# A minibinder against S-adenosylmethionine decarboxylase proenzyme

The target is S-adenosylmethionine decarboxylase proenzyme from Comamonadaceae, the precursor of an enzyme in polyamine synthesis. Its binding site lies mostly on β-strands and mixes nonpolar side chains with histidines and charged residues. A 77-residue minibinder meets this surface with two helices.

Target sequence: MRGLHLTADLYQCRCEGRWLTDAQQLGQFARQAAEAVGLVVEREMAHVDASGGAMAALLLAGSHVCLHTWPQERGVTVDVCLAHAQDDFSAKARGLMFALVQRFQPEWTEQRSLDRGDGE

Starting binder: SRKMYDLIRIEMIEFIIFIIETYIEELKEKLKELEDSGDESDENKEEIEETKRYLKIAKEMLEEEKEWLEEFRRENQ

Predicted structure:
């Protein structure tokens, strides 16, 4: 897939606990953040896993966003994967990642771009 | 720890795969309904072609996510 796949691992998040446990709130926030950068969300899903971690995902055209929290460690993993067919996909992916990360107020982060097999 | 973040990432990829698979089944059902409707209007023909396009994109996404999951598991053993 041609596009941009960004991931961020967030450590020691200082946010209110509800942001780490309320999957519906996470999904709604993620959708609003995606819409704010000009993306059209086709599907939103949210789920609380057996350990109490919140998962939220968005499907967009050729693209997806996912958050998964780890409340006991106050950790979050965030993925933003936008296909090149999205207008301004690089700027939108970076702006969306910034907005999502800011919500959790992490002490530190490890952010990287993932190689998803460049086409020639 | 890094190991725990790697386990969380596996669960995230599996969650995305599940959601894409569900979406594909919905698109297949929509396409069948459009094709079986007997509606030969230009509007219906456009909807069929659009649905086929979304289905192709979703199937490509699914294949890429499954390959990604396998690569991630191999690299994090």
């Amino acid at each position: 897939m041609r596009g941009l796949h960004l991931t961020a691992d967030l450590y020691q998040c200082r946010c209110e606990g509800r942001w780490l446990t309320d999957a519906q709130q996470l999904g709604q926030f993620a959708r609003q953040a995606a819409e704010a950068v000009g993306l059209v969300v086709e599907r939103e899903m949210a789920h609380v896993d057996a350990s109490g971690g919140a998962m939220a995902a968005l499907l967009l055209a050729g693209s997806h966003v996912c958050l998964h929290t780890w409340p006991q460690e106050r950790g979050v993993t965030v993925d933003v994967c936008l296909a090149h067919a999205q207008d301004d996909f690089s700027a939108k992916a970076r702006g969306l990642m910034f907005a999502l990360v800011q919500r959790f107020q992490p002490e530190w982060t490890e952010q990287r771009s993932l190689d998803r097999g460049d086409g020639e | 720890s890094r190991k725990m973040y790697d386990l969380i990432r596996i669960e995230m990829i599996e969650f995305i795969i599940f959601i894409i698979e569900t979406y594909i089944e919905e698109l297949k059902e929509k396409l069948k309904e459009l094709e079986d409707s007997g509606d030969e209007s230009d509007e219906n023909k456009e909807e069929i072609e659009e649905t086929k396009r979304y289905l192709k994109i979703a199937k490509e996404m699914l294949e890429e996510e499954k390959e990604w999951l396998e690569e991630f598991r191999r690299e994090n053993q």

All structures and binding effects here are computed estimates, and confirming them would take experiments. Each round makes one or two replacements in the baseline, meaning the best design so far, initially the starting binder.

## Helix 1 and neighboring positions on helix 2

Problem 1. What follows from making I16S and Y23E together in the binder's first helix?

Solution. The variant is less likely to bind, by the model, and is set aside. In the baseline, I16 rests against target H64 and C66, while Y23 covers target L59 and hydrogen-bonds to target E42. The variant cannot be placed reliably, so its contacts are unknown. Lost nonpolar surface and an acid near E42 are both plausible causes.

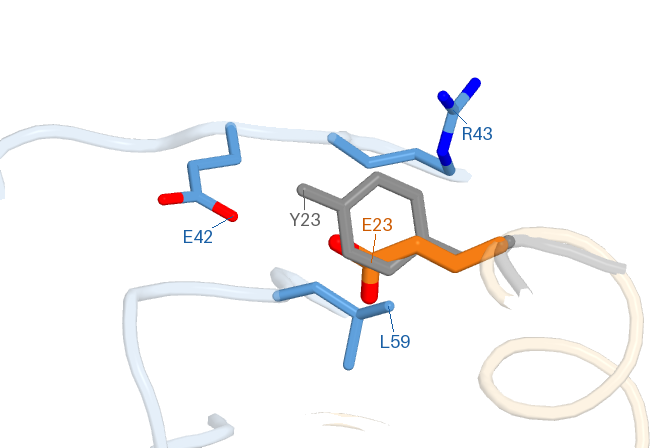
Y23E is overlaid on the earlier pose near target E42, R43 and L59, with the old side chain gray, the new one orange and target residues blue. Dashes in these pictures mark polar contacts in a single prediction; the text counts only contacts that most of the models share.

Problem 2. How does the design respond to I19A in helix 1?

Solution. By the model it becomes far more likely to bind, and I19A enters the baseline. Alanine touches target M45 and L59, just as isoleucine does. Around it, binder F15 now reaches target A46, and binder F18 and T22 reach M45, although binder R2 loses its polar links to target D9, Y11 and E110. The smaller side chain probably lets the helix settle closer to the strands.

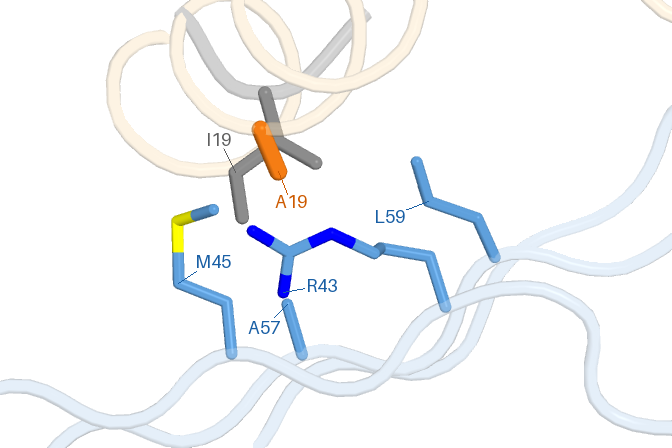
I19A is shown with target R43, M45, A57 and L59.

Problem 3. What happens when F18Y in helix 1 accompanies E65K in helix 2?

Solution. Predicted binding becomes far less likely, so neither is kept. Y18 preserves the contact with target M45. K65 still lies against target H64, but lacks the glutamate's hydrogen bond to it and salt bridge to target R116. Those losses may matter, though the added hydroxyl at position 18 could also be responsible.

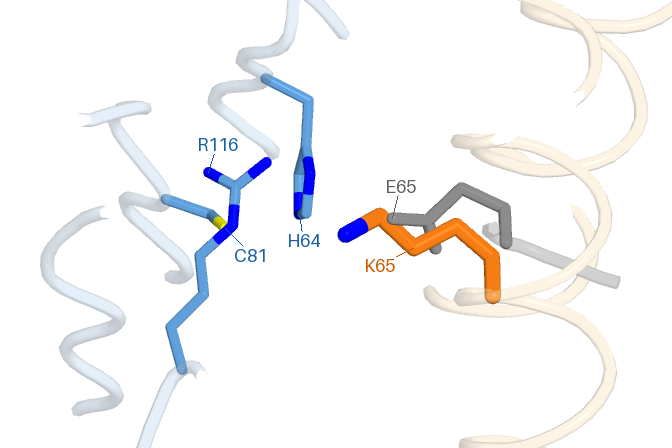
E65K appears beside target H64, C81 and R116.

Problem 4. How do F15W and Y23E, both in helix 1, fare together?

Solution. The model finds this pair less likely to bind, and the baseline stands. Tryptophan covers the same target patch as phenylalanine: M45, A46, H47, M55, A56 and A57. At position 23, tyrosine's packing against target E42, R43 and L59 gives way to a carboxylate close to the acidic E42. Repulsion and lost packing are reasonable suspects, but the tryptophan's share is unknown.

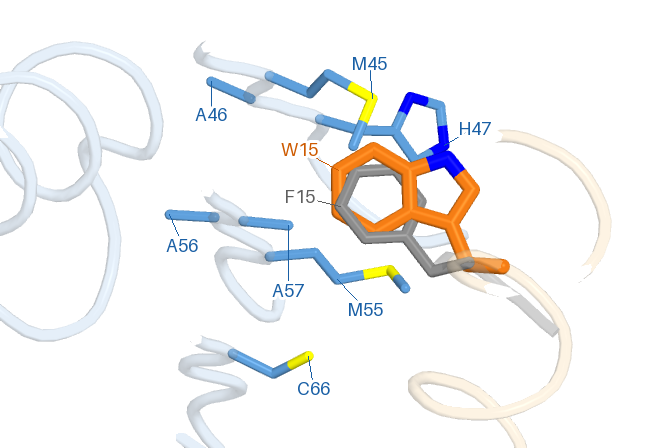
F15W is drawn among target M45, A46, H47, M55, A56, A57 and C66.

Problem 5. What is the effect of E26Q, which turns an acid on helix 1 into an amide?

Solution. The variant is far less likely to bind, by the model, and E26 stays. Its salt bridge to target R43 becomes a hydrogen bond with glutamine, and binder T22 loses contact with target M45. Because the two side chains are almost the same size, the result points to the value of a negative charge opposite R43.

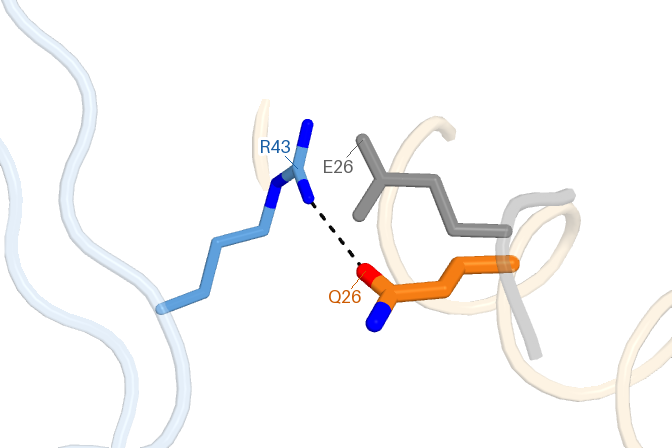
E26Q is shown opposite target R43.

Problem 6. Where does the helix 1 combination of Y5A and I16L leave the design?

Solution. It is about as likely to bind as before, by the model, and the baseline is retained. Y5 lies against target D9, Y11 and W70 and hydrogen-bonds to Y11, whereas alanine only grazes them. Leucine keeps isoleucine's contacts with target H64 and C66. Either both replacements matter little, or one offsets the other.

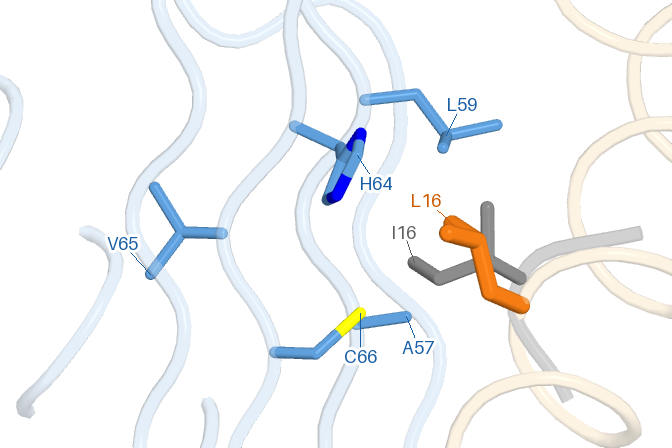
I16L is pictured with target A57, L59, H64, V65 and C66.

Problem 7. What comes of placing two aromatic rings on helix 1 through I20F and E26Y?

Solution. Binding is computed to be far less likely, and both are dropped. F20 touches target L59 as isoleucine does, but Y26 scarcely meets target R43 and cannot form the salt bridge. This agrees with round 5 on the need for an acid there, while leaving the effect of F20 unresolved.

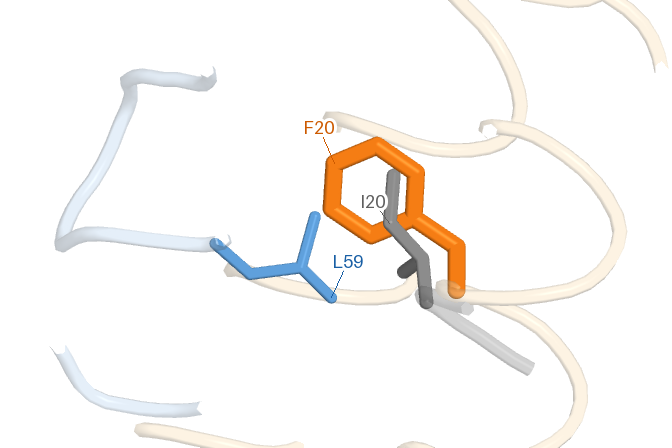
I20F appears next to target L59.

## The target's N-terminus and the strand surface

Problem 8. How does E64F in helix 2 affect the design?

Solution. The model makes it far less likely to bind, so E64 remains. Glutamate sits against target M1, while phenylalanine contacts target R116 instead. On the other helix, hydrogen bonds from binder R9 to target T7 and from binder E11 to target H68 disappear. A nonpolar ring may suit the surroundings of the target's N-terminus less well than an acid does.

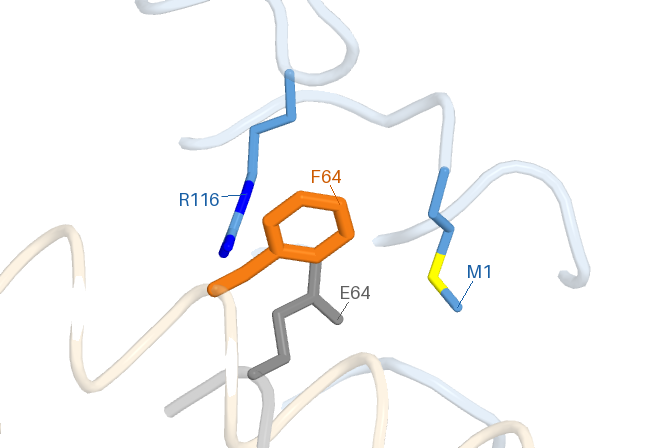
E64F is shown with target M1 and R116.

Problem 9. What results from pairing F15M with F18Y in helix 1?

Solution. This variant is far less likely to bind, by the model, and is discarded. M15 retains target H47 and M55 but gives up M45, A46, A56 and A57. Y18 has no consistent partner, and binder T22 also loses target M45. A flexible methionine probably cannot cover the patch as a broad ring does, although F18Y may contribute.

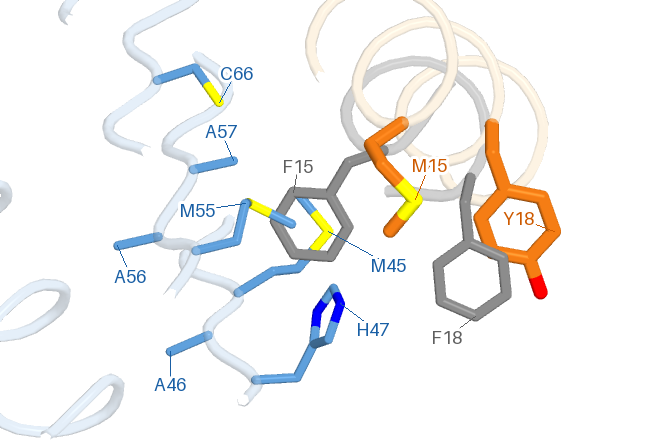
F15M and F18Y are drawn with target M45, A46, H47, M55, A56, A57 and C66.

Problem 10. What does E64Y do on helix 2?

Solution. It leaves the design less likely to bind in the model, and is not adopted. Tyrosine trades target M1 for target H5, C81 and R116, with a hydrogen bond to H5. That bond might explain why the penalty is milder than with phenylalanine. The helix 1 hydrogen bonds lost in round 8 vanish again, and the richer local contacts bring no net gain.

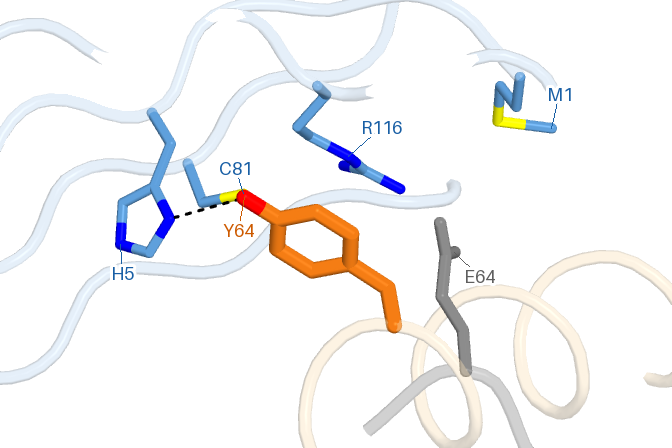
E64Y sits among target M1, H5, C81 and R116.

Problem 11. How does the binder fare with Y23K in helix 1 and E65W in helix 2?

Solution. By the model it is far less likely to bind, and the baseline holds. The replacements remove the ring lying against target E42, R43 and L59, along with the acid bonded to target H64 and R116. No dependable bound arrangement emerges, so contacts cannot show what the new side chains do.

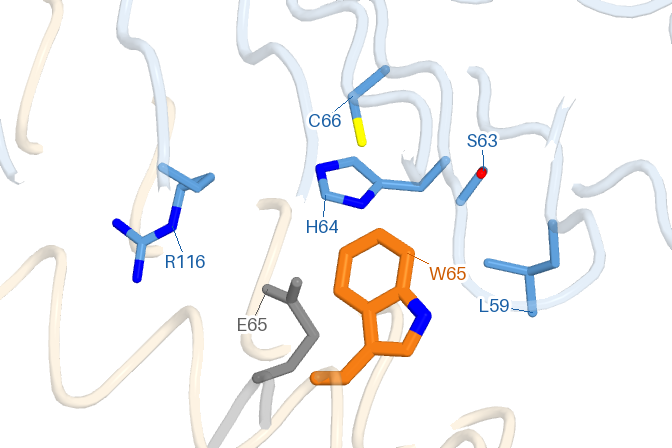
E65W is pictured with target L59, S63, H64, C66 and R116.

Problem 12. What happens with I57V and E64R, both in helix 2?

Solution. Modelled binding is far less likely, and neither carries forward. I57 rests on A61 in a target loop, whereas the shorter valine only brushes A61 and G62. R64 keeps target M1 and adds a hydrogen bond to the G62 backbone, but binder A19 loses target M45. Thinner packing or the charge reversal could be responsible, and the latter fits the other results of removing E64.

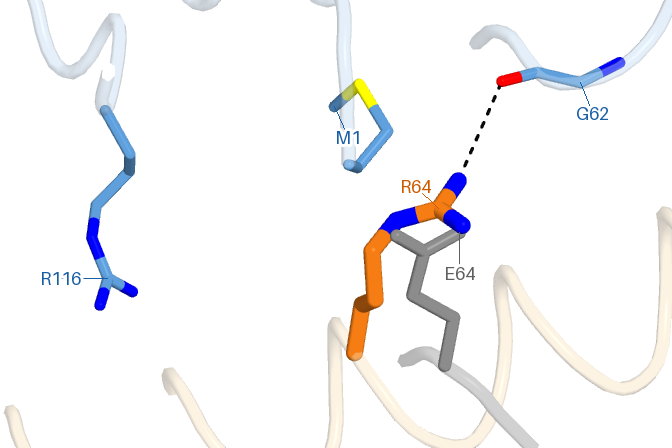
E64R appears with target M1, G62 and R116.

## The target-facing side of helix 1

Problem 13. What is the outcome of S1N at the binder's tip together with M12Q in helix 1?

Solution. The pair is less likely to bind, by the model, and is left behind. Neither serine nor asparagine at position 1 engages the target consistently. M12 nestles among target C66, L67, H68, T77 and D79. Glutamine hydrogen-bonds to T77 and the C66 backbone, but loses L67 and D79. The site seems to favor nonpolar filling, perhaps because the new bonds do not repay the cost of stripping water from an amide.

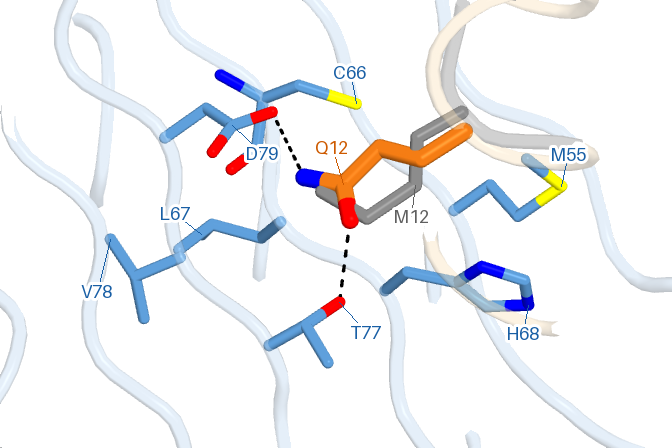
M12Q is shown among target M55, C66, L67, H68, T77, V78 and D79.

Problem 14. How does Y23R perform on its own?

Solution. The model judges it far less likely to bind, so tyrosine stays. Arginine forms a salt bridge with target E42 and still touches target L59, but the ring's packing against target E42 and R43 is gone. Every variant with a charged residue here falls behind, which suggests that the ring's shape matters more than charge pairing.

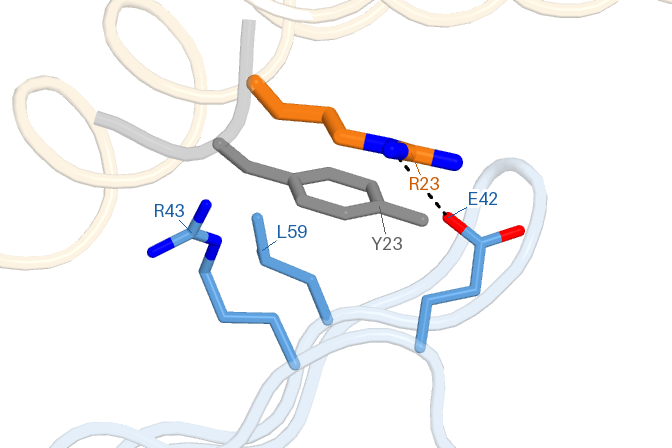
Y23R is drawn beside target E42, R43 and L59.

Problem 15. What follows when E11R is combined with F15N?

Solution. Binding becomes far less likely, by the model, and the baseline is unchanged. R11 removes an acid from beside target D49 and touches target H68 without the former hydrogen bond. N15 keeps only target M55 from phenylalanine's broad patch, and binder F18 loses target M45. As in round 9, losing the ring is a probable cause, and it could mask any benefit from R11.

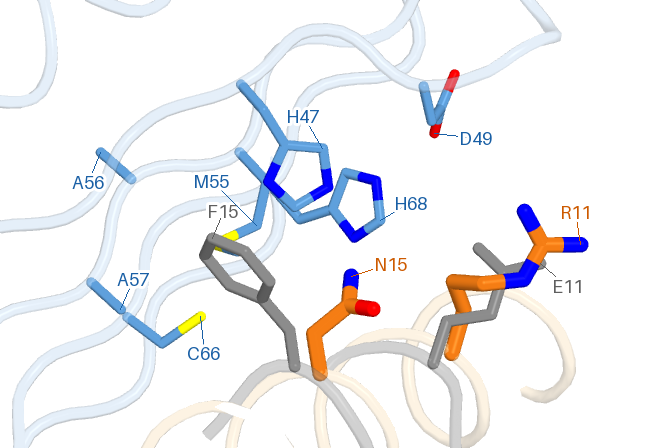
F15N and E11R appear with target H47, D49, M55, A56, A57, C66 and H68.

## Around target H64, H68 and the rim of the site

Problem 16. What do I8K in helix 1 and E65R in helix 2 do together?

Solution. The design is more likely to bind, by the model, and both join the baseline. K8 keeps isoleucine's contacts with target H68 and W70, adds a salt bridge to target D49, and hydrogen-bonds to H68 through its own backbone. Lysine's long hydrocarbon stem can pack while its tip pairs with an acid.

R65 gives up the salt bridge to target R116, but keeps the hydrogen bond to target H64, which K65 lacks in round 3, and adds one to the backbone of target G62. Either replacement could supply the gain.

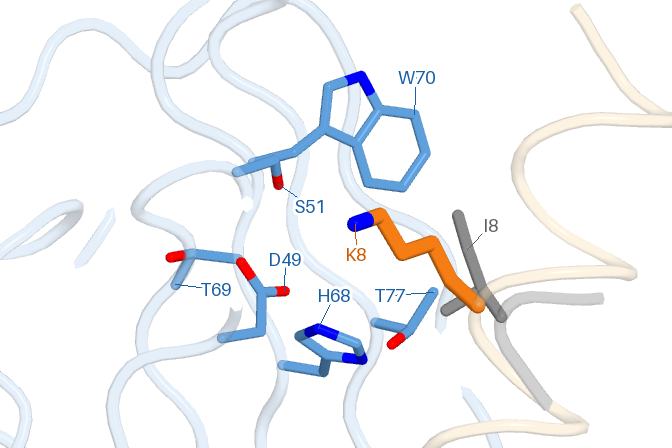
I8K is pictured with target D49, S51, H68, T69, W70 and T77.

Problem 17. How does this baseline respond to I16L in helix 1 with Y54K in helix 2?

Solution. The model rates the variant more likely to bind, and it becomes the baseline. Leucine occupies isoleucine's place against target H64 and C66, while position 54 only skims target E42 before and after. Binder M12 regains target L67, a contact lost in round 16, and binder A19 loses target L59. These small shifts do not clearly explain the gain, and neither replacement is tested alone.

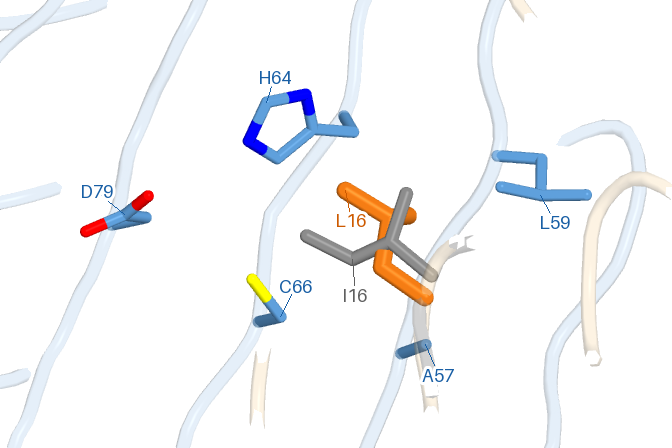
I16L is shown near target A57, L59, H64, C66 and D79.

Problem 18. What is the effect of Y5F in helix 1 plus K54R in helix 2?

Solution. Predicted binding is about equally likely, so the baseline is kept. F5 holds target D9 and Y11 but exchanges target L10 and W70 for G75 and V76, losing the hydrogen bond to the L10 backbone. R54 forms a salt bridge with target E42, which lysine hardly reaches. The effects may cancel, or both may be small.

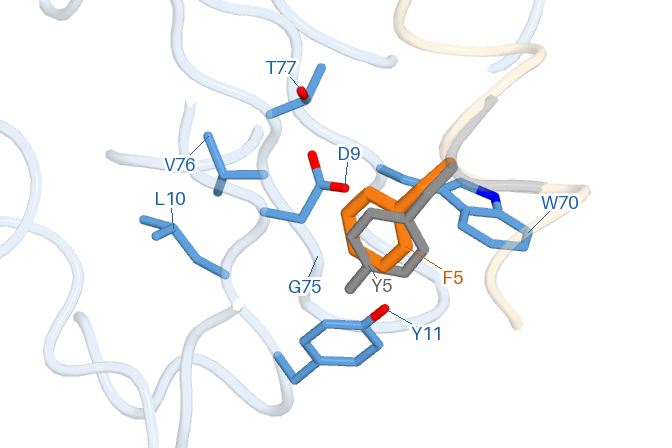
Y5F is drawn with target D9, L10, Y11, W70, G75, V76 and T77.

## The whole interface

The best design of the series carries I8K, I16L, I19A, Y54K and E65R. By the model it is far more likely to bind than the starting binder, and its interface is predicted with confidence.

Final binder: SRKMYDLKRIEMIEFLIFAIETYIEELKEKLKELEDSGDESDENKEEIEETKRKLKIAKEMLEERKEWLEEFRRENQ

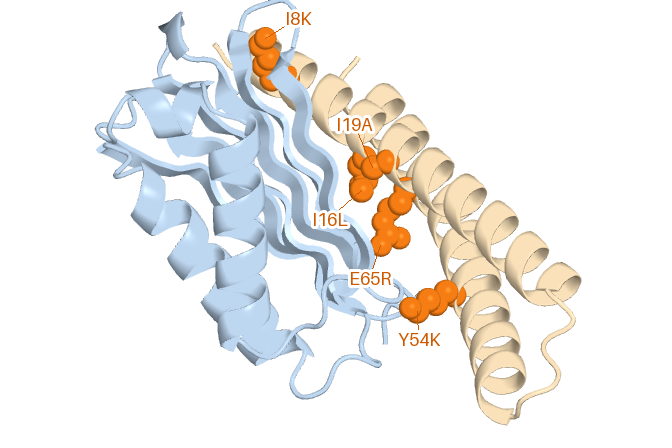
The final complex shows the target in pale blue and the binder in pale orange, with side chains that differ from the start as orange spheres.

The predictions favor a largely nonpolar stripe along helix 1. It has methionine at 12 beside target C66 and H68, phenylalanine at 15 across the patch around target M45 and M55, leucine or isoleucine at 16, and tyrosine at 23 against target L59. Single replacements give the clearest support to a small residue at 19, the ring at 23, and glutamates at 26, facing target R43, and at 64, beside target M1.

Lysine at 8 and arginine at 65 are favored as a pair, engaging target H68 and H64 respectively, although the salt bridge from K8 to target D49 is absent from the final model. Binder positions 5 and 54 appear more tolerant.

The predictions argue against a charge at 23, removal of the acid at 26 or 64 and, on the evidence of paired replacements, a nonaromatic residue at 15, tyrosine at 18 or a polar residue at 12 or 16. In these models, a new hydrogen bond or salt bridge seldom makes up for the packing it displaces.